Mutating a minibinder against a bacterial GCN5-related N-acetyltransferase

The target was a bacterial GCN5-related N-acetyltransferase, or possibly one domain of it, with this sequence: MSNLRKLKIGDEDQLKPLFKILTGKEITIDTGSLVVDPNSICLILENTENDIIGFGALIIHKVPTKGEVARIEDVVIAENYQGKGFGKQIMEELINIAKEKNISQINLTSSPMRTAARKLYEKLGFIKGDTDVFYLKL

The starting minibinder had this sequence: QEKINPDTISPEQFAAALLNNPEQVAAVLLEIAKGPNPSEARKRAFPGVERFVEYYQERARRGDPEAQEKLELFARYYREARRKAEEEAARQ

All structures and outcomes here were computed rather than measured, each effect coming from a comparison of predicted interfaces.

The first trial combined A75N and Y78Q in the binder's fourth helix. A75 grazed target G32, S33 and V36, while Y78 lay against target I9, E12 and G32 and hydrogen-bonded to E12 and the G10 backbone. The variant ranked far worse than the starting design, which remained the incumbent. It could not be placed on the target with confidence. Glutamine probably could not replace the broad tyrosine ring, and asparagine may have crowded the space that alanine had occupied.

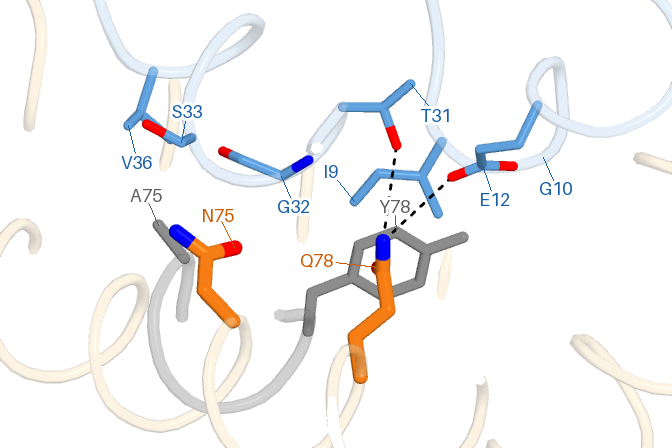
Y78Q and A75N near target I9, E12, G32 and V36, with old side chains in gray, new ones in orange and target residues in blue. Here and below, any dashes link polar atoms that lie close in one sampled model; the text counts only contacts that most of the models share.

The second trial made F74S and A75R in the same helix. F74 rested on target I9 and V36, beside the light contacts of A75. The predicted loss was large, and no reliable binding mode emerged. Serine would leave two hydrophobic target side chains poorly covered, while arginine would need far more room than alanine. Either could have been responsible.

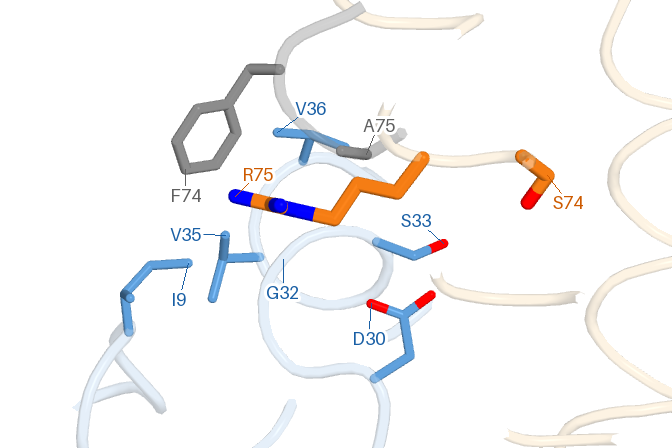
A75R and F74S beside target I9, G32, S33 and V36.

The third trial paired I32V, in the second helix, with the loop mutation R42I. I32 packed against target I9, and R42 only brushed target Q14. This design ranked worse, and its position on the target was uncertain. Valine is one carbon shorter and may have loosened the packing around I9, although a hydrophobic residue in the loop could also have contributed.

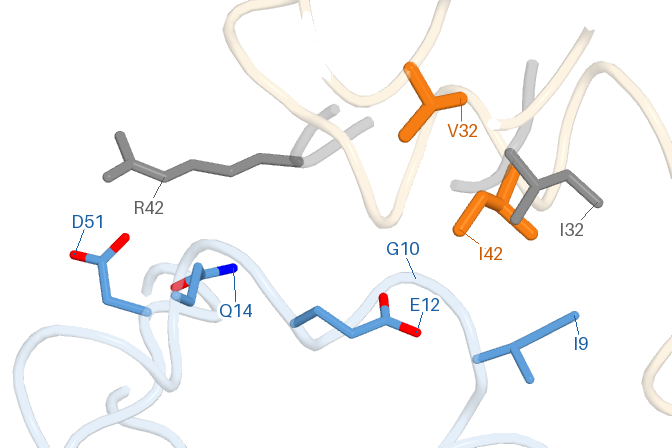
R42I and I32V, overlaid on the earlier design's pose, with target I9 and Q14.

The fourth trial introduced E50D and Y78F. E50, in the third helix, lay along target K8 and formed a salt bridge with it, and Y78 supplied both packing and hydrogen bonds around target I9 to E12. Conservative as the mutations were, they brought a large predicted loss and left the pose unresolved. Aspartate keeps the charge with less reach, and phenylalanine keeps the ring without its hydroxyl, so precise polar contacts may have mattered at one or both sites.

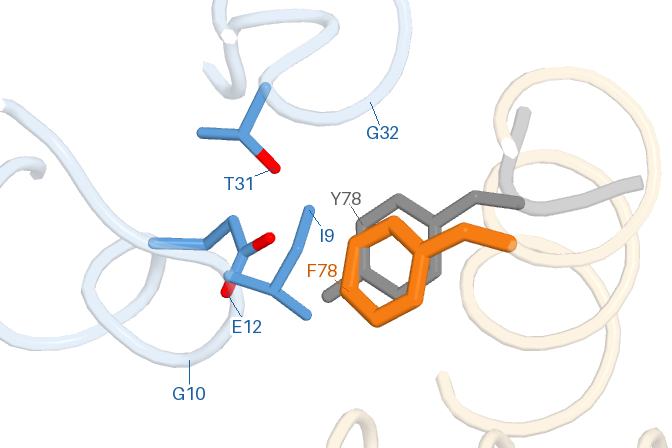
Y78F among target I9, G10, E12, T31 and G32.

In the fifth trial, E50P replaced the partner of target K8, and A75D replaced the alanine facing target G32, S33 and V36. The result ranked far worse, with no dependable model of the complex. Proline cannot form the salt bridge and may disturb the helix, while aspartate would put a charge close to the target surface, near its acidic D30.

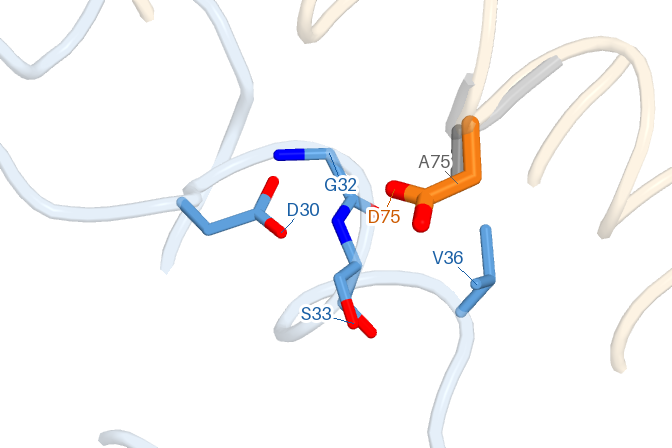
A75D, overlaid on the earlier design's pose, with target D30, G32, S33 and V36.

The sixth trial changed neighbouring loop residues with A41P and R42K. A41 had no lasting contact with the target, and R42 skimmed target Q14. The pair ranked better and became the incumbent. Neither new residue held a contact, but binder R44 now packed against target Q14. Y78 lost its bond to the target G10 backbone, and both E86, a salt-bridge partner, and the like-charged R82 drew away from target K16. Proline may have stiffened the loop in a shape that suited R44, though its effect was not separated from that of the lysine.

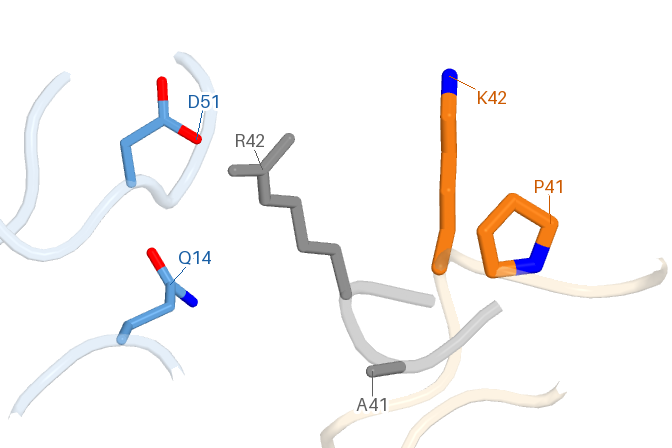
R42K and A41P with target Q14 and D51.

The seventh trial tested F46W and V49T. Loop residue F46 lightly touched target I9 and G10, and V49, in the third helix, packed on I9. The ranking was essentially unchanged, and the incumbent was kept. Both replacements preserved those contacts, plausibly because tryptophan is still aromatic and threonine is shaped like valine. R44 left target Q14 and formed bonds with target K8, N50 and D51, to no net advantage.

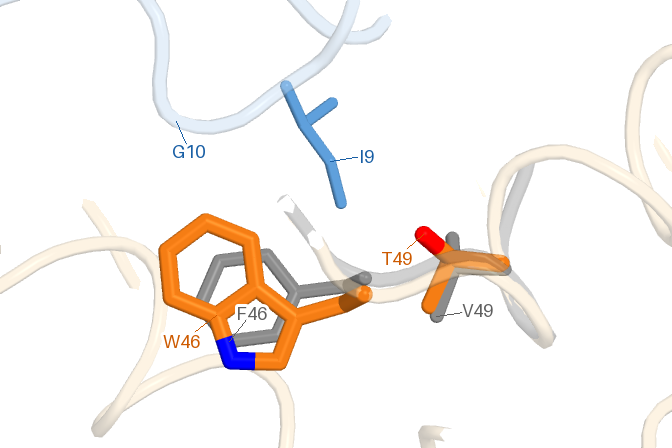
F46W and V49T beside target I9 and G10.

The eighth trial made R44N and L71V. In the incumbent, R44 formed a salt bridge with target D13 and lay against Q14, while L71, in the fourth helix, covered target V36. A large predicted loss followed. N44 made only a backbone hydrogen bond to target K8, V71 still reached V36, and binder R61 came near the like-charged target K101. Losing arginine's charge and length was a likely cause, although valine may also have packed less well.

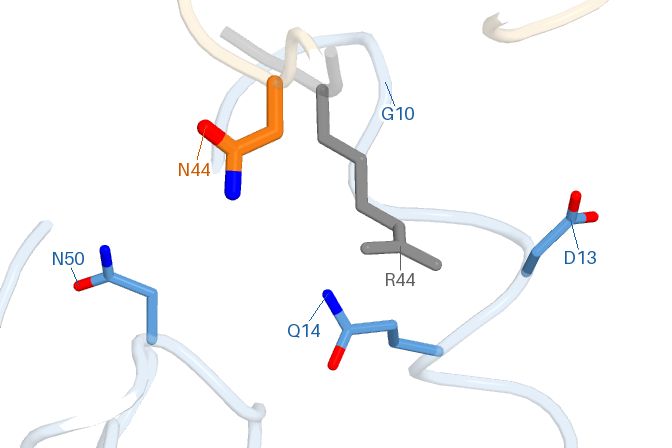
R44N near target G10, D13, Q14 and N50.

The ninth trial placed methionine at two sites through L71M and Y78M. L71 sat on target V36, and Y78 packed against target I9 and E12 while hydrogen-bonding to E12. The variant ranked far worse and had no trustworthy placement. Methionine is hydrophobic but flexible, and it probably could not reproduce the flat ring and hydroxyl of tyrosine or the branched shape of leucine.

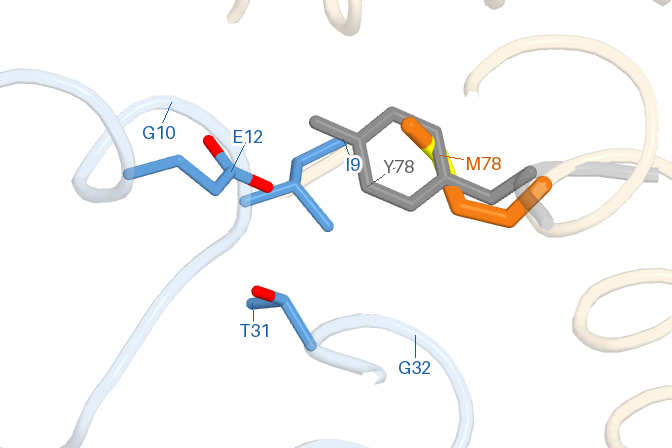
Y78M, overlaid on the earlier design's pose, with target I9, G10 and E12.

The tenth trial exchanged two arginines through R44H and R79N. R44 paired with target D13 and touched Q14, and R79, in the fourth helix, paired with target D30. The outcome was a predicted loss. H44 kept the Q14 contact and made a backbone bond to target K8, while N79 hydrogen-bonded to target S33 and the G32 backbone. Binder A75, Y78 and E86 also gained contacts, with target G32, T31 and T28 respectively. These additions apparently did not make up for the missing salt bridges.

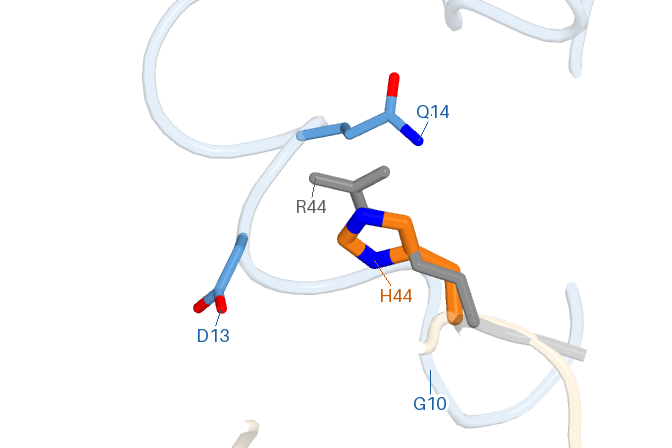
R44H near target G10, D13 and Q14.

The eleventh trial combined F46N, at the residue grazing target I9 and G10, with R79E, at the partner of target D30. It ranked worse than the incumbent. N46 had no persistent contact, and E79 placed a negative charge beside D30, presumably turning attraction into repulsion. R44 also slipped off target Q14, while Y78 recovered its bond to the target G10 backbone.

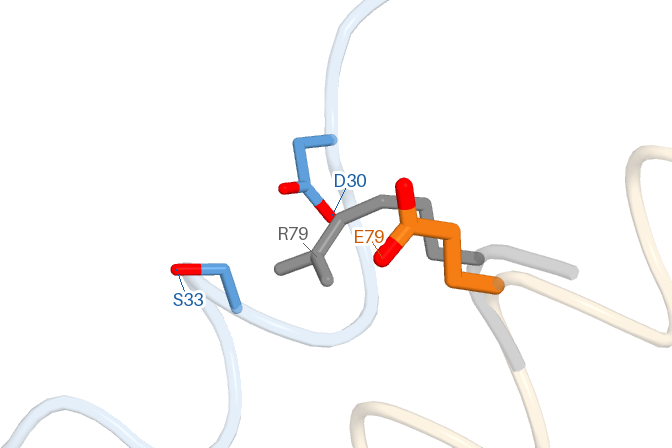
R79E beside target D30 and S33.

The twelfth trial brought together E50A and A75E. E50 lay against target K8, and A75 just reached target G32, S33 and V36. The predicted loss was large, and the binder's placement became unreliable. Alanine would give up the packing on K8. Glutamate was also another larger, polar residue at position 75 to accompany a steep fall, which suggested a shortage of room there, although each came with a second mutation.

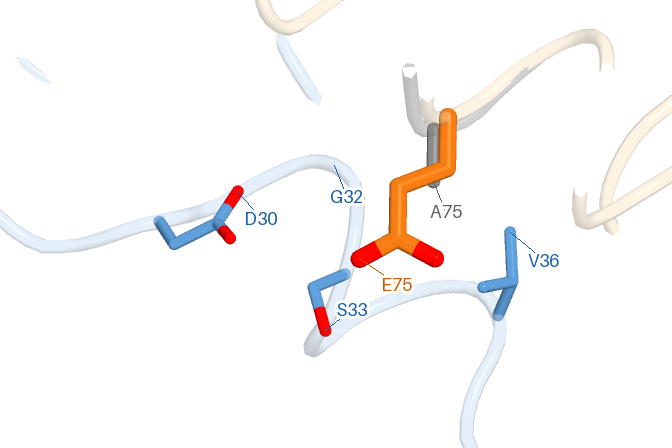
A75E, overlaid on the earlier design's pose, with target D30, G32, S33 and V36.

The thirteenth trial made K70A and R83E, at fourth-helix positions that had no regular contact with the target. This produced a predicted gain, and both mutations were carried forward. Neither new residue engaged the target, so the contacts did not explain the result. An effect on helix stability or overall charge was possible.

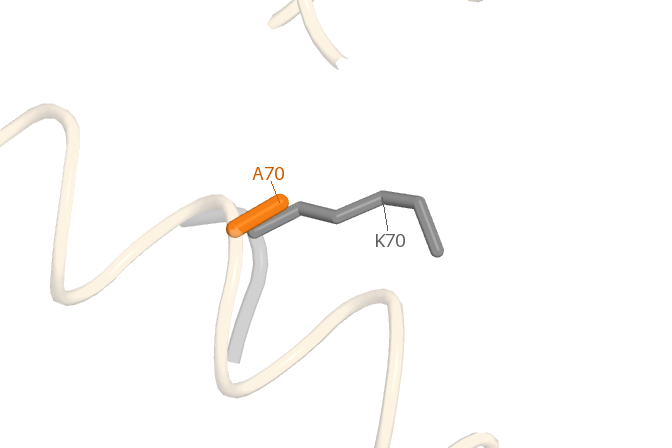
K70A, with no target residue close enough to be drawn.

The fourteenth trial introduced V49I and K84R. V49 packed on target I9, whereas K84, in the fourth helix, made no steady contact. The variant ranked better and took over as the incumbent. I49 stayed on I9, and R84 remained clear of the target. R79 now packed against target D30, and A75 eased away from target S33. The extra carbon of isoleucine may have filled the space around I9 more fully, though K84R could have shared in the gain.

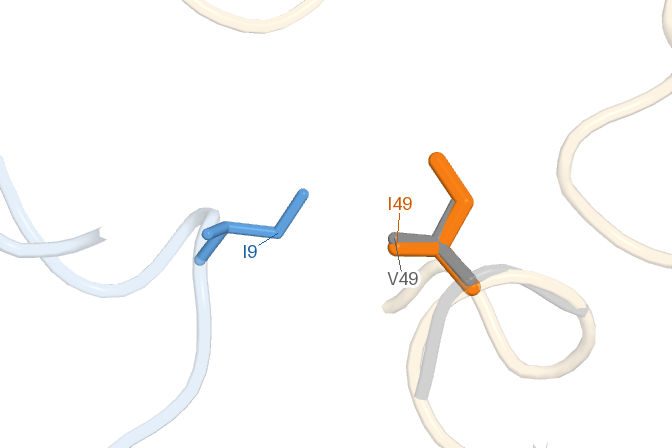
V49I beside target I9.

The fifteenth trial paired E2P, near the binder's N-terminus and out of contact, with F46R, at the loop residue brushing target I9 and G10. The design ranked far worse. Neither replacement held on to the target. Y78 regained its bond to the target G10 backbone, but R44 lost its backbone bond to target K8 and both its packing and its salt bridge with target D13. The aromatic ring may have been supporting the loop that presented R44.

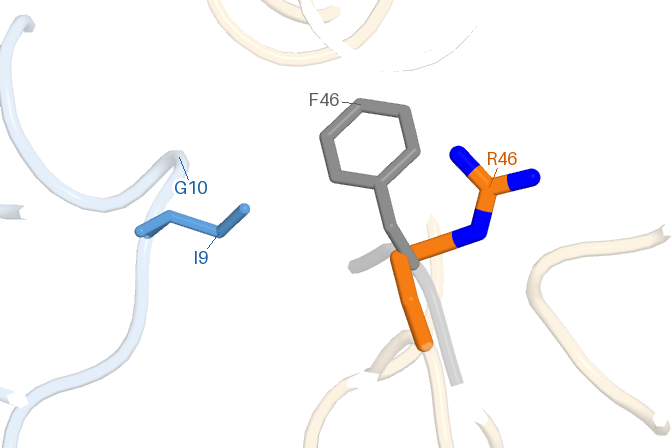
F46R near target I9 and G10.

The sixteenth trial made Q57H and L71D. Q57, in the third helix, hydrogen-bonded to the backbone of target V35 and V36, and L71 packed against V36. This was a large predicted loss. H57 gave up those bonds and, along with R61, rested on target P38. D71 remained against V36, a poor setting for a charged group. R44 also moved from target D13 and Q14 to target N50. The poorer chemistry around V36 may thus have shifted the wider interface.

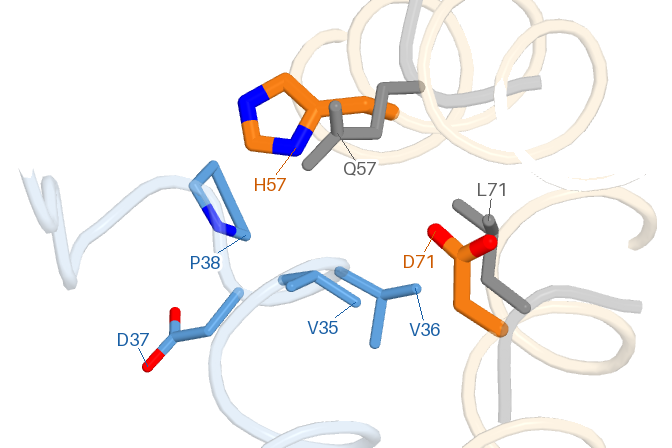
Q57H and L71D with target V35, V36, D37 and P38.

The seventeenth trial combined F46R with S39G in the same loop. S39 had no stable contact, and F46 lay at the edge of target I9 and G10. The pair ranked worse. Neither new residue settled against the target, and R44 lost target D13 and Q14, although K42 paired with target D51 and Y78 gained contacts with target G10 and G32. The repeated loss of the D13 salt bridge strengthened the inference that F46 helped to position R44.

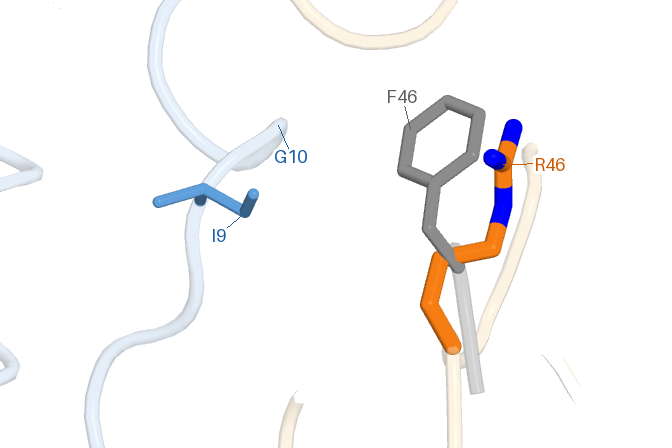
F46R with target I9 and G10.

The eighteenth trial tested F14M in the first helix and N37K in a loop, where neither original residue consistently touched the target. A predicted loss resulted. The replacements also stayed out of contact, yet R44 lost its packing and salt bridge with target D13. A change in the binder's core or loop shape may have been passed on to it, but the contacts did not show how.

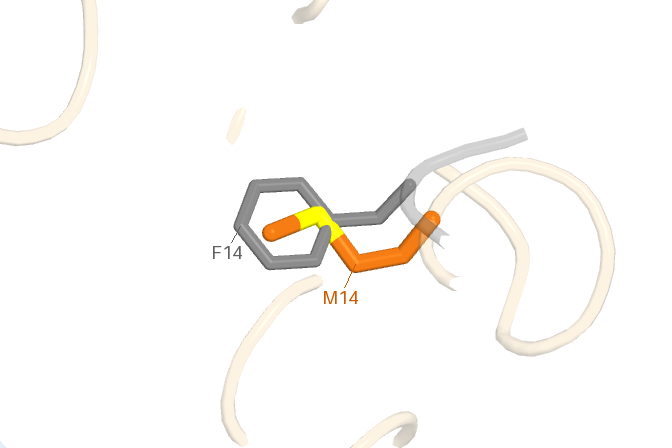
F14M, with no target residue near enough to be shown.

The best design overall was the incumbent from the fourteenth trial, carrying A41P, R42K, V49I, K70A, R83E and K84R. It ranked far better than the start, and its interface was predicted with confidence. Its sequence was: QEKINPDTISPEQFAAALLNNPEQVAAVLLEIAKGPNPSEPKKRAFPGIERFVEYYQERARRGDPEAQEALELFARYYREARERAEEEAARQ

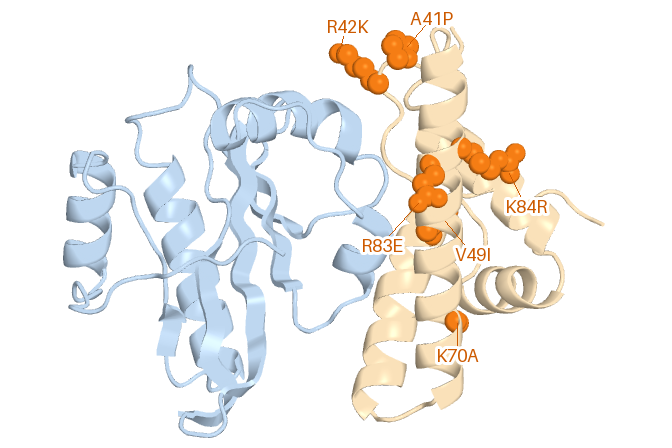
The whole final complex, with the target in pale blue, the binder in pale orange and side chains that differ from the start as orange spheres.

Because mutations came in pairs, the preferences at single positions remained inferences. The predictions favored hydrophobic cover for target I9 and V36, supplied by binder I32, I49, L71 and F74, with a small alanine at 75. They favored tyrosine at 78, packing on target I9 and hydrogen-bonding to E12, and glutamine at 57 to bond with the target backbone at V35 and V36. Around this centre they favored long, complementary charges: binder R44 for target D13, R79 for D30 and E50 for K8. In the final model, binder R82 also rested on target E12, and E86 paired with target K16. An aromatic residue at 46 and the P41 and K42 pair appeared to suit the loop carrying R44.

The predictions disfavored larger polar residues at 75, any tested replacement of Y78 or E50, small polar or charged residues against target V36, and an acid facing target D30. New contacts elsewhere generally did not compensate when the existing packing and salt bridges were lost.